# Fitting a helical minibinder to a protoporphyrinogen oxidase

How do you hold on to a surface that is greasy in one place and polar right beside it? At this site, a helix bearing phenylalanine, isoleucine and methionine lay next to loops offering hydroxyls, backbone groups and positive charges. A binder had to cover the hydrocarbon without leaving polar groups short of partners.

The target was a menaquinone-dependent protoporphyrinogen oxidase from Bacillota, possibly a single domain of it: MRTLIIYSSKYGFTEECADYLKEGIKCEVAIKDIRLNKQIDLTGYDWIIMGSSVYVGKISKKMKAFAERNIDKLLKRNIALFVCCTTPNDVDKYLSEGFSTKIYEASKYNANFGGKLQRDKLNFFERKITDMISKKEMKPQEILYKNMDSLIEFINLNENGDDKKRDE

The starting binder had 66 residues: HHLSEEEEEEEEEGEEEENREMIAEAREKKGMLQAMLQNGELQDPQDQQMAYMLIDLLMFLMEALQ

Modelled complex:
Amino acid sequence: MRTLIIYSSKYGFTEECADYLKEGIKCEVAIKDIRLNKQIDLTGYDWIIMGSSVYVGKISKKMKAFAERNIDKLLKRNIALFVCCTTPNDVDKYLSEGFSTKIYEASKYNANFGGKLQRDKLNFFERKITDMISKKEMKPQEILYKNMDSLIEFINLNENGDDKKRDE
Amino acid sequence: HHLSEEEEEEEEEGEEEENREMIAEAREKKGMLQAMLQNGELQDPQDQQMAYMLIDLLMFLMEALQ
């Protein structure tokens, strides 16, 4: 039906992810940057998607505060959550620590979209860090278009706020 | 074929030393990235974002190796 994407990003990648989601979701989609919008009206939206980059192990303080301030309104709607994070941790680590228990438990879809690691000025650091992580058989989570596509498909199958479960 | 207790201890010591060296390198690289952010060496917002993502990777690595 109608989807609202709320994101917090100072540096651009999380905004790019929100744009990508909007292009794939079939229903009407609005996007709001929480840094630029002190008040966000949730009226008329069936899906609320909230997303944040992870900085020094934590989601945006503004995103956490918004979710807490609006918890009663948010819980009346379908919720999906995402982070933009390059660590190979389980996505639920950052989401469960960053959002209130009620919001995290109400979420119908959780995703990590990774991050961009391709900047000339930082190539030396990227190579060294990637080498260290590879020696331990781990991999940085770079841009994860498949996870964005998966959230898009989930929303498109669950138009009008259907349950997470579907009978066949 | 069965490893002796002494051979198992040498393998564990080698892994612990390798992990300590990697933690030290990760700490050094994290400090360099933090200094670049503080000193204004990274003016482009996307460079700042990448530096924070690299710092998060280093923090993850150090935690995983402890």

All structures and outcomes here came from computation, and experiments might show different effects on binding. Each mutant was built on the best design so far, which I will call the template.

## The tyrosine loops and the nonpolar face

We begin in the binder's second helix, with Gln49 to Glu. The glutamine had rested against the target's Tyr11. The mutant scored above the starting design and became the template. Glu49 kept that contact, reached the target's Phe13 and Tyr55, and formed a hydrogen bond with Tyr55. A carboxylate is a good acceptor for a tyrosine hydroxyl, which probably explains the gain.

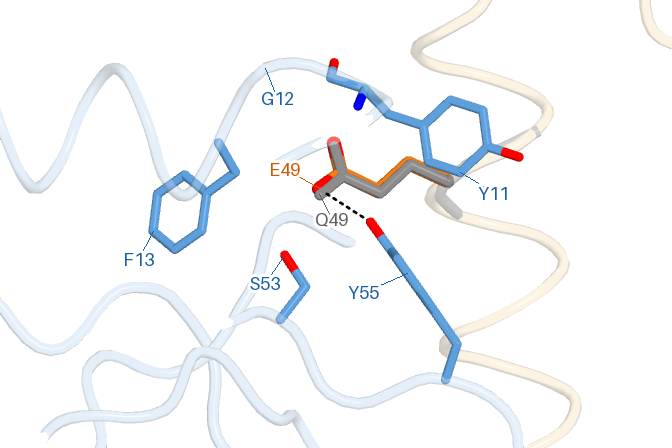
Gln49 to Glu near target Tyr11, Phe13 and Tyr55, with the old side chain gray, the new one orange and target residues blue. Each close-up shows one of several predicted models, with close polar atoms joined by dashes; the text goes by what most predictions agree on, which may be fewer bonds.

Next came Leu33 to Ala, Glu49 to Tyr, Leu57 to Lys and Phe60 to His. On the target, Leu33 had touched Phe125, Glu49 had bonded to Tyr55, Leu57 had nestled among Thr86, Thr87, Ile129, Ile133 and Pro140, and Phe60 had covered Thr87 through Asn89 and Met138. Predicted affinity was far lower, and no reliable pose emerged. A charge in the largely nonpolar pocket of Leu57 is one suspect among several.

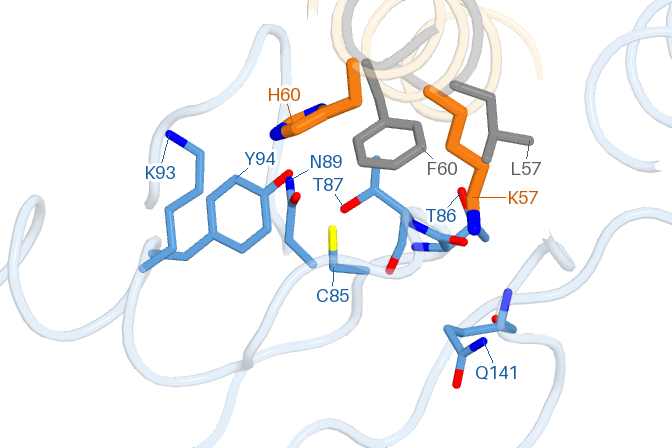
Leu57 to Lys and Phe60 to His, overlaid on the template's pose, near target Thr86, Thr87 and Asn89.

Met32 to Phe was then paired with Leu61 to Thr. The old side chains had leaned on the target's Phe125 and Met132, respectively. This pair was expected to hurt badly. Phe32 found no steady partner, and Thr61 only grazed target Ile133 and Met138. New salt bridges appeared elsewhere, but binder Lys29 and Met36 left Phe125, suggesting that charge pairs could not replace the lost nonpolar cover.

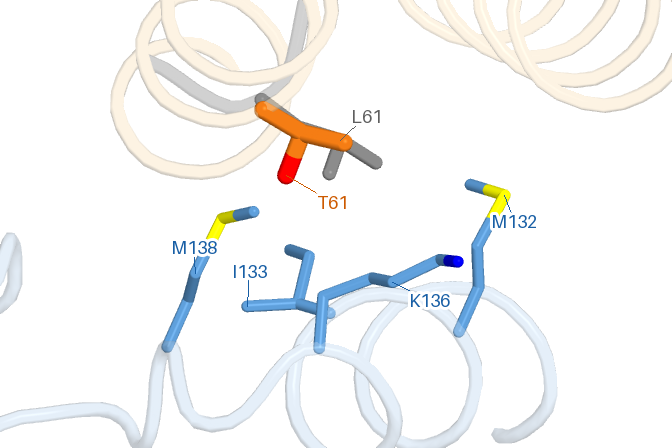
Leu61 to Thr beside target Met132, Ile133 and Met138.

In the first helix, Lys29 lay across the target's Phe124 and Phe125, and the mutation was Lys29 to Tyr. It scored below the template. The ring retained both partners and added target Lys128 and Met132, so the contacts alone do not explain the decline.

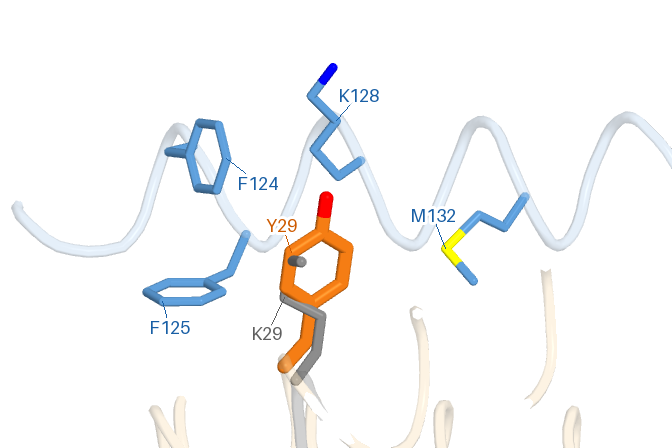
Lys29 to Tyr among target Phe124, Phe125, Lys128 and Met132.

## The loops along the second helix

One mutant combined Met36 to Val, Asp56 to Met, Leu57 to Val and Phe60 to Tyr. Met36 had touched target Phe125, and Asp56 had hydrogen-bonded to the backbone of target Val56 and Gly57. Leu57 and Phe60 had met at target Thr87. The mutant fell far below the template, with no dependable placement. Methionine cannot reproduce the aspartate's hydrogen bonds and valine has less reach than leucine, so several losses may have added up.

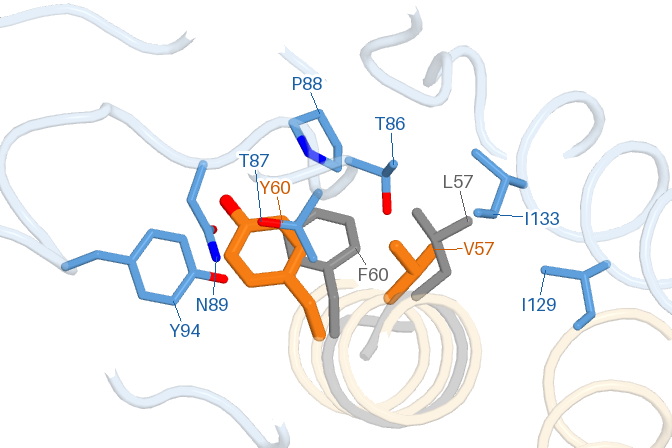
Leu57 to Val and Phe60 to Tyr, superimposed on the template's pose, near target Thr87, Asn89 and Ile133.

What about Phe60 to Trp by itself? The phenyl ring had sat on the target's Thr87, Pro88, Asn89 and Met138. Predicted affinity came out much lower. The indole gave up Asn89 and reached target Lys139 and Pro140, while binder Gln48 and Tyr52 lost target Tyr11. In these surroundings, the larger ring may have disturbed the seating of the helix.

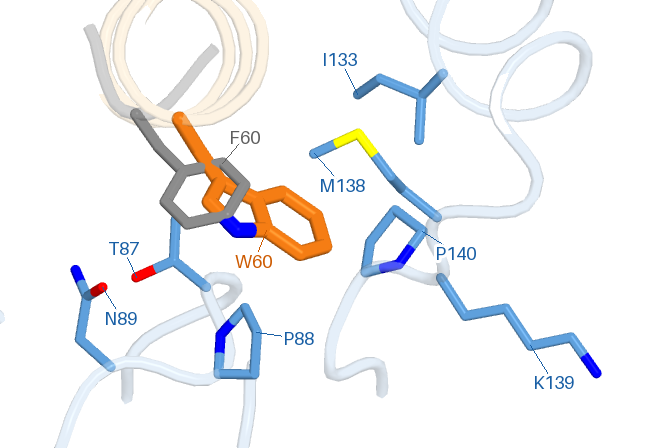
Phe60 to Trp near target Thr87, Pro88, Met138 and Pro140.

Another set comprised Met50 to Ala, Tyr52 to Phe, Leu57 to Phe and Phe60 to Leu. Met50 had contacted target Leu117, Arg119, Leu122 and Glu126, and Tyr52 had lain on target Tyr11 and Tyr55. Leu57 and Phe60 had lined the target loop around Thr87. The set was expected to hurt severely, and its pose was uncertain. The positions stayed nonpolar, so a mismatch of shape seems plausible, though no one mutation can be blamed.

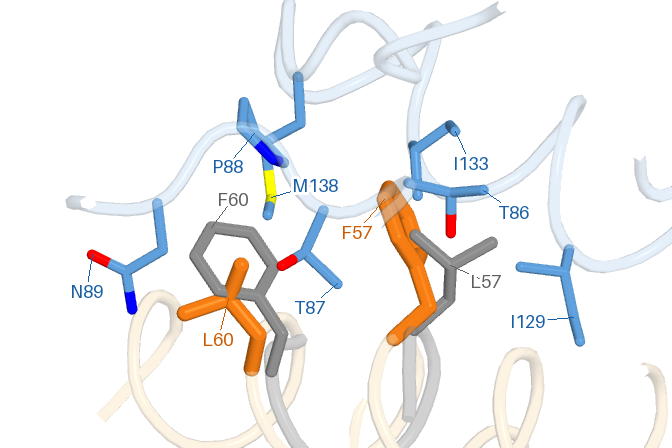
Leu57 to Phe and Phe60 to Leu near target Thr86, Thr87, Ile133 and Met138.

Back on the first helix, Ala26 to Leu enlarged a residue that had just brushed the target's Met132. The mutant scored far below the template and could not be placed with confidence. Perhaps that light contact marked a tight space, with room for little more than a methyl group.

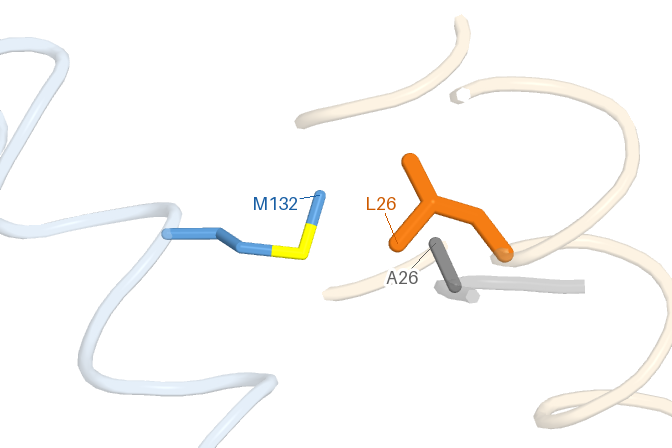
Ala26 to Leu beside target Met132.

Then came Met53 to Gln, Leu58 to Ala, Phe60 to Trp and Ala64 to Lys. Met53 had packed on target Thr86 and Gly115, with a backbone hydrogen bond to Thr86. Leu58 had touched target Ile129, Phe60 had covered the Thr87 loop, and Ala64 had no steady partner. Predicted affinity was higher, and all four mutations entered the template.

Gln53 hydrogen-bonded to both the backbone and side chain of target Thr86. Trp60 now bonded to target Asn89 and packed on Ile133. Ala58 hardly reached Ile129, and Lys64 made no lasting contact. Since tryptophan alone had fared poorly, its companions presumably either helped it settle or outweighed its cost.

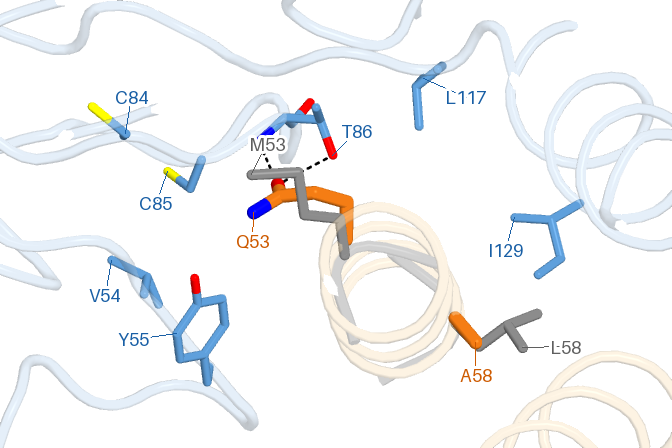
Met53 to Gln and Leu58 to Ala, with target Cys85, Thr86 and Ile129.

## The charged rim

On this template, Lys29 to Glu, Pro45 to Glu, Asp56 to Trp and Glu63 to Gln were made together. Lys29 had spanned target Phe124, Phe125, Lys128 and Ile129, and Pro45 had touched target Tyr11. Asp56 had held the target backbone at Val56 and Gly57, while Glu63 had skimmed target Lys93. The score dropped far below the template's, and no convincing pose remained. Trading the aspartate's hydrogen bonds for bulk may have contributed.

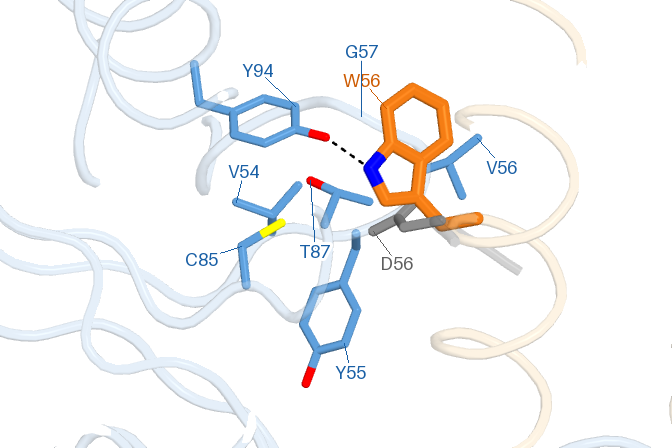
Asp56 to Trp near target Tyr55, Val56 and Gly57.

Asp44 to Leu and Gln46 to Asn concerned the junction of the binder's loop and second helix. Both old residues had engaged target Arg119, the aspartate by a salt bridge and the glutamine by a hydrogen bond. Predicted affinity was sharply lower, with no trustworthy pose. Removing the charge and shortening the amide probably left the arginine poorly matched.

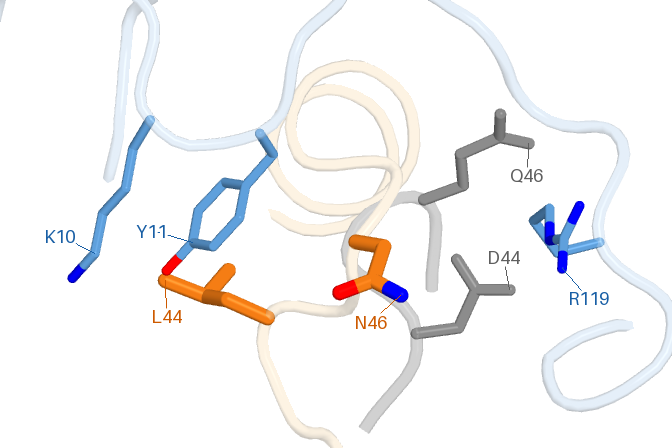
Asp44 to Leu and Gln46 to Asn, laid onto the template's pose, near target Tyr11 and Arg119.

Glu49 to Phe came with Leu54 to Lys. Glu49 had bonded to target Tyr55, and Leu54 had sat among target Leu117, Leu122, Phe125, Glu126 and Ile129. Together they were expected to hurt a great deal. The binder shifted, and Phe49 touched Tyr55 without a hydrogen bond. Lys54 formed a salt bridge with Glu126 but left Leu117, Phe125 and Ile129, apparently a poor exchange.

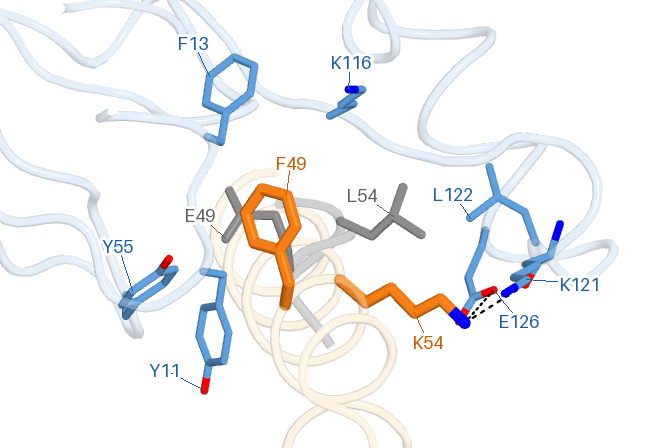
Glu49 to Phe and Leu54 to Lys, with target Tyr11, Tyr55, Leu122 and Glu126.

## The target helix and the Thr86 loop

Lys29 to Tyr returned, accompanied by Met50 to Thr. The lysine had stretched from target Phe124 to Ile129, and the methionine had touched target Leu117, Arg119, Leu122 and Glu126. This mutant scored above the template and replaced it. Tyr29 added target Met132, while Thr50 let go of Glu126 and hydrogen-bonded to the backbone of target Lys116. That bond may have mattered, but the template had also changed since tyrosine was tried alone, so the credit stays with the pair.

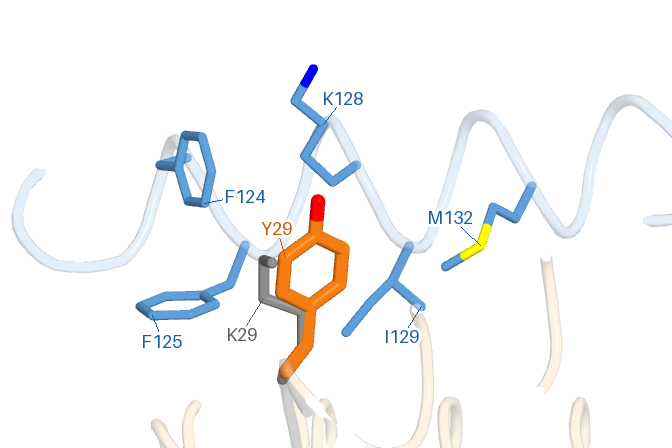
Lys29 to Tyr against target Phe124, Phe125, Lys128, Ile129 and Met132.

Next were Glu25 to Phe and Leu33 to Glu, at positions that had touched the target's Met132 and Phe125, respectively. Predicted affinity fell a long way. Phe25 spread over target Phe125, Lys128, Ile129 and Met132, while binder Tyr29 lost Phe124, Lys128 and Met132. Glu33 ended up near the target's Glu126. Competition between rings and repulsion between like charges could both have been at work.

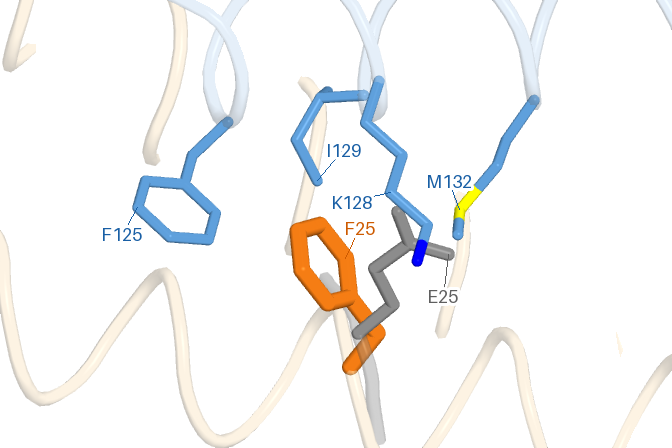
Glu25 to Phe beside target Phe125, Lys128, Ile129 and Met132.

Glu18 to Ile was combined with Tyr29 to Phe. Glu18 had made only glancing contact with target Lys135, whereas Tyr29 had lain broadly along the target helix. The mutant scored far below the template. Ile18 had no steady partner and Phe29 kept all the tyrosine's contacts, leaving so large a drop unexplained.

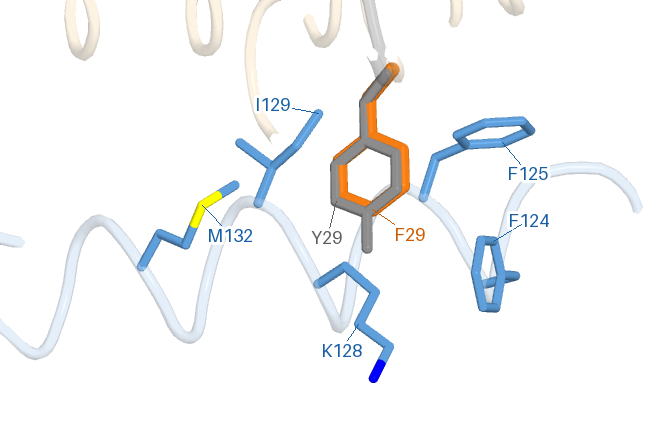
Tyr29 to Phe among target Phe124, Phe125, Lys128, Ile129 and Met132.

A single mutation, Glu25 to Ile, replaced an acid that had rested on target Met132. It was expected to hurt. Isoleucine made the same contact, which offers no explanation, although a negative charge may be useful near the target's Lys128.

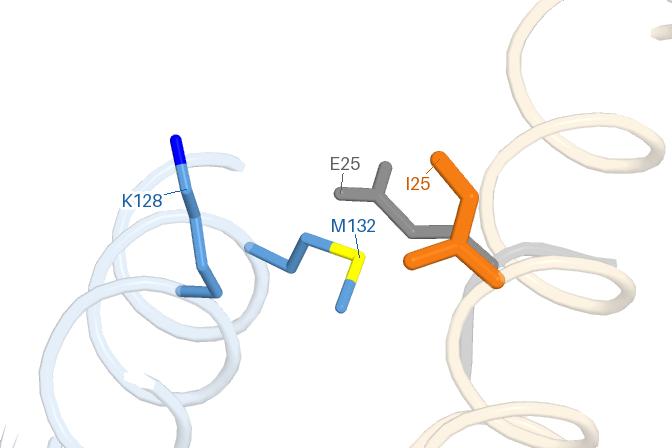
Glu25 to Ile near target Lys128 and Met132.

Gln53 to Met restored the starting residue where glutamine had been hydrogen-bonded to target Thr86. Predicted affinity was much lower. Methionine packed on target Thr86 and Leu117 without those bonds, and binder Glu49 lost its packing on target Tyr55. Because this mutation stood alone, it argues that the amide was important in this template.

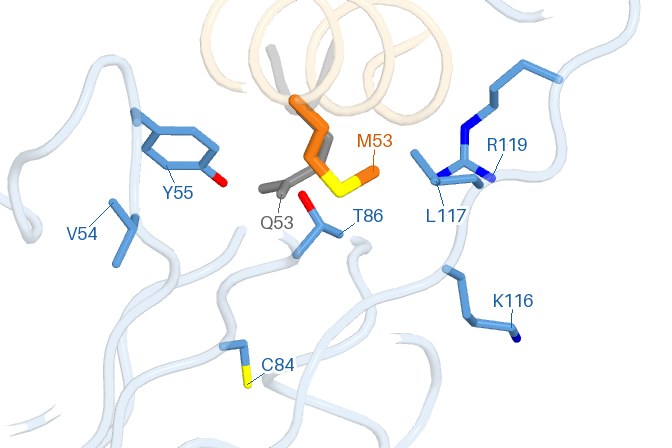
Gln53 to Met near target Tyr55, Thr86 and Leu117.

Glu25 to Ile also appeared with Leu33 to Ala, Leu54 to Gln and Leu61 to Phe. On the target, Glu25 had touched Met132, Leu33 had touched Phe125, Leu54 had filled the patch between Leu117 and Ile129, and Leu61 had met Met132 and Ile133. The combination scored far below the template. Ile25 moved to target Lys128, and Phe61 kept the leucine's partners. Ala33 lost contact, Gln54 retained only target Leu122, and binder Met36 left Phe125. Thinner cover over the nonpolar face was the likely cost.

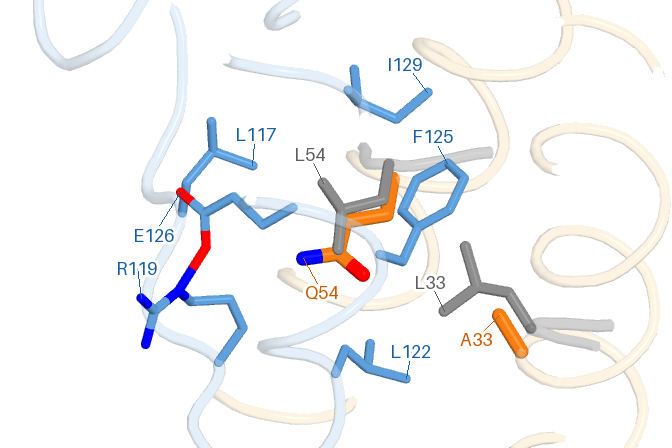
Leu54 to Gln and Leu33 to Ala, with target Leu117, Leu122, Phe125 and Ile129.

## The whole interface

The best design was the template carrying Tyr29, Glu49, Thr50, Gln53, Ala58, Trp60 and Lys64. It scored far above the start, and its interface was predicted with confidence.

Its sequence was: HHLSEEEEEEEEEGEEEENREMIAEAREYKGMLQAMLQNGELQDPQDQETAYQLIDLAMWLMEKLQ

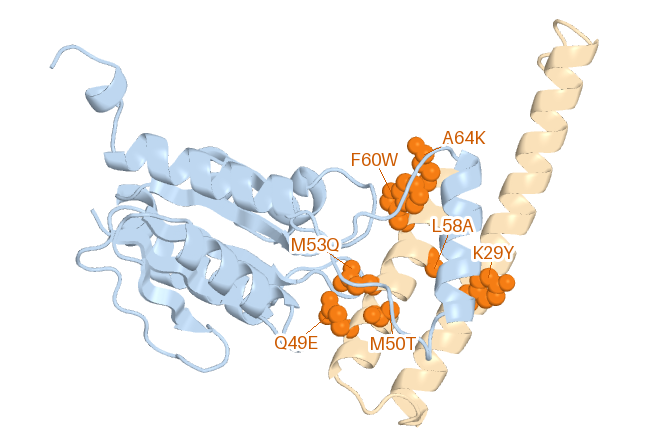
The final complex, with the target pale blue, the binder pale orange and side chains that differ from the start as orange spheres.

So what did this target want? The predictions favored nonpolar cover for its helix: binder Met32, Leu33 and Met36 on target Phe125, and leucines at binder positions 54, 57 and 61 along the face containing target Ile129, Met132 and Ile133. Binder Tyr29 and Trp60 contributed broad contacts, but each scored well only in combination with other mutations.

At the loops, the predictions favored well-placed polar groups. Single mutations supported binder Glu49 at target Tyr55 and binder Gln53 at target Thr86. With less direct evidence, they favored binder Thr50 and Asp56 against the target backbone, and binder Asp44 and Gln46 at target Arg119, which binder Asp47 also engaged.

They disfavored bulk at binder position 26, a hydrophobic replacement for binder Glu25, and combinations that put charged or polar groups in place of binder Leu33, Leu54, Leu57 or Leu61. Extra contacts were no guarantee of higher predicted affinity, and the better-scoring designs kept their nonpolar cover while adding hydrogen bonds to the loops.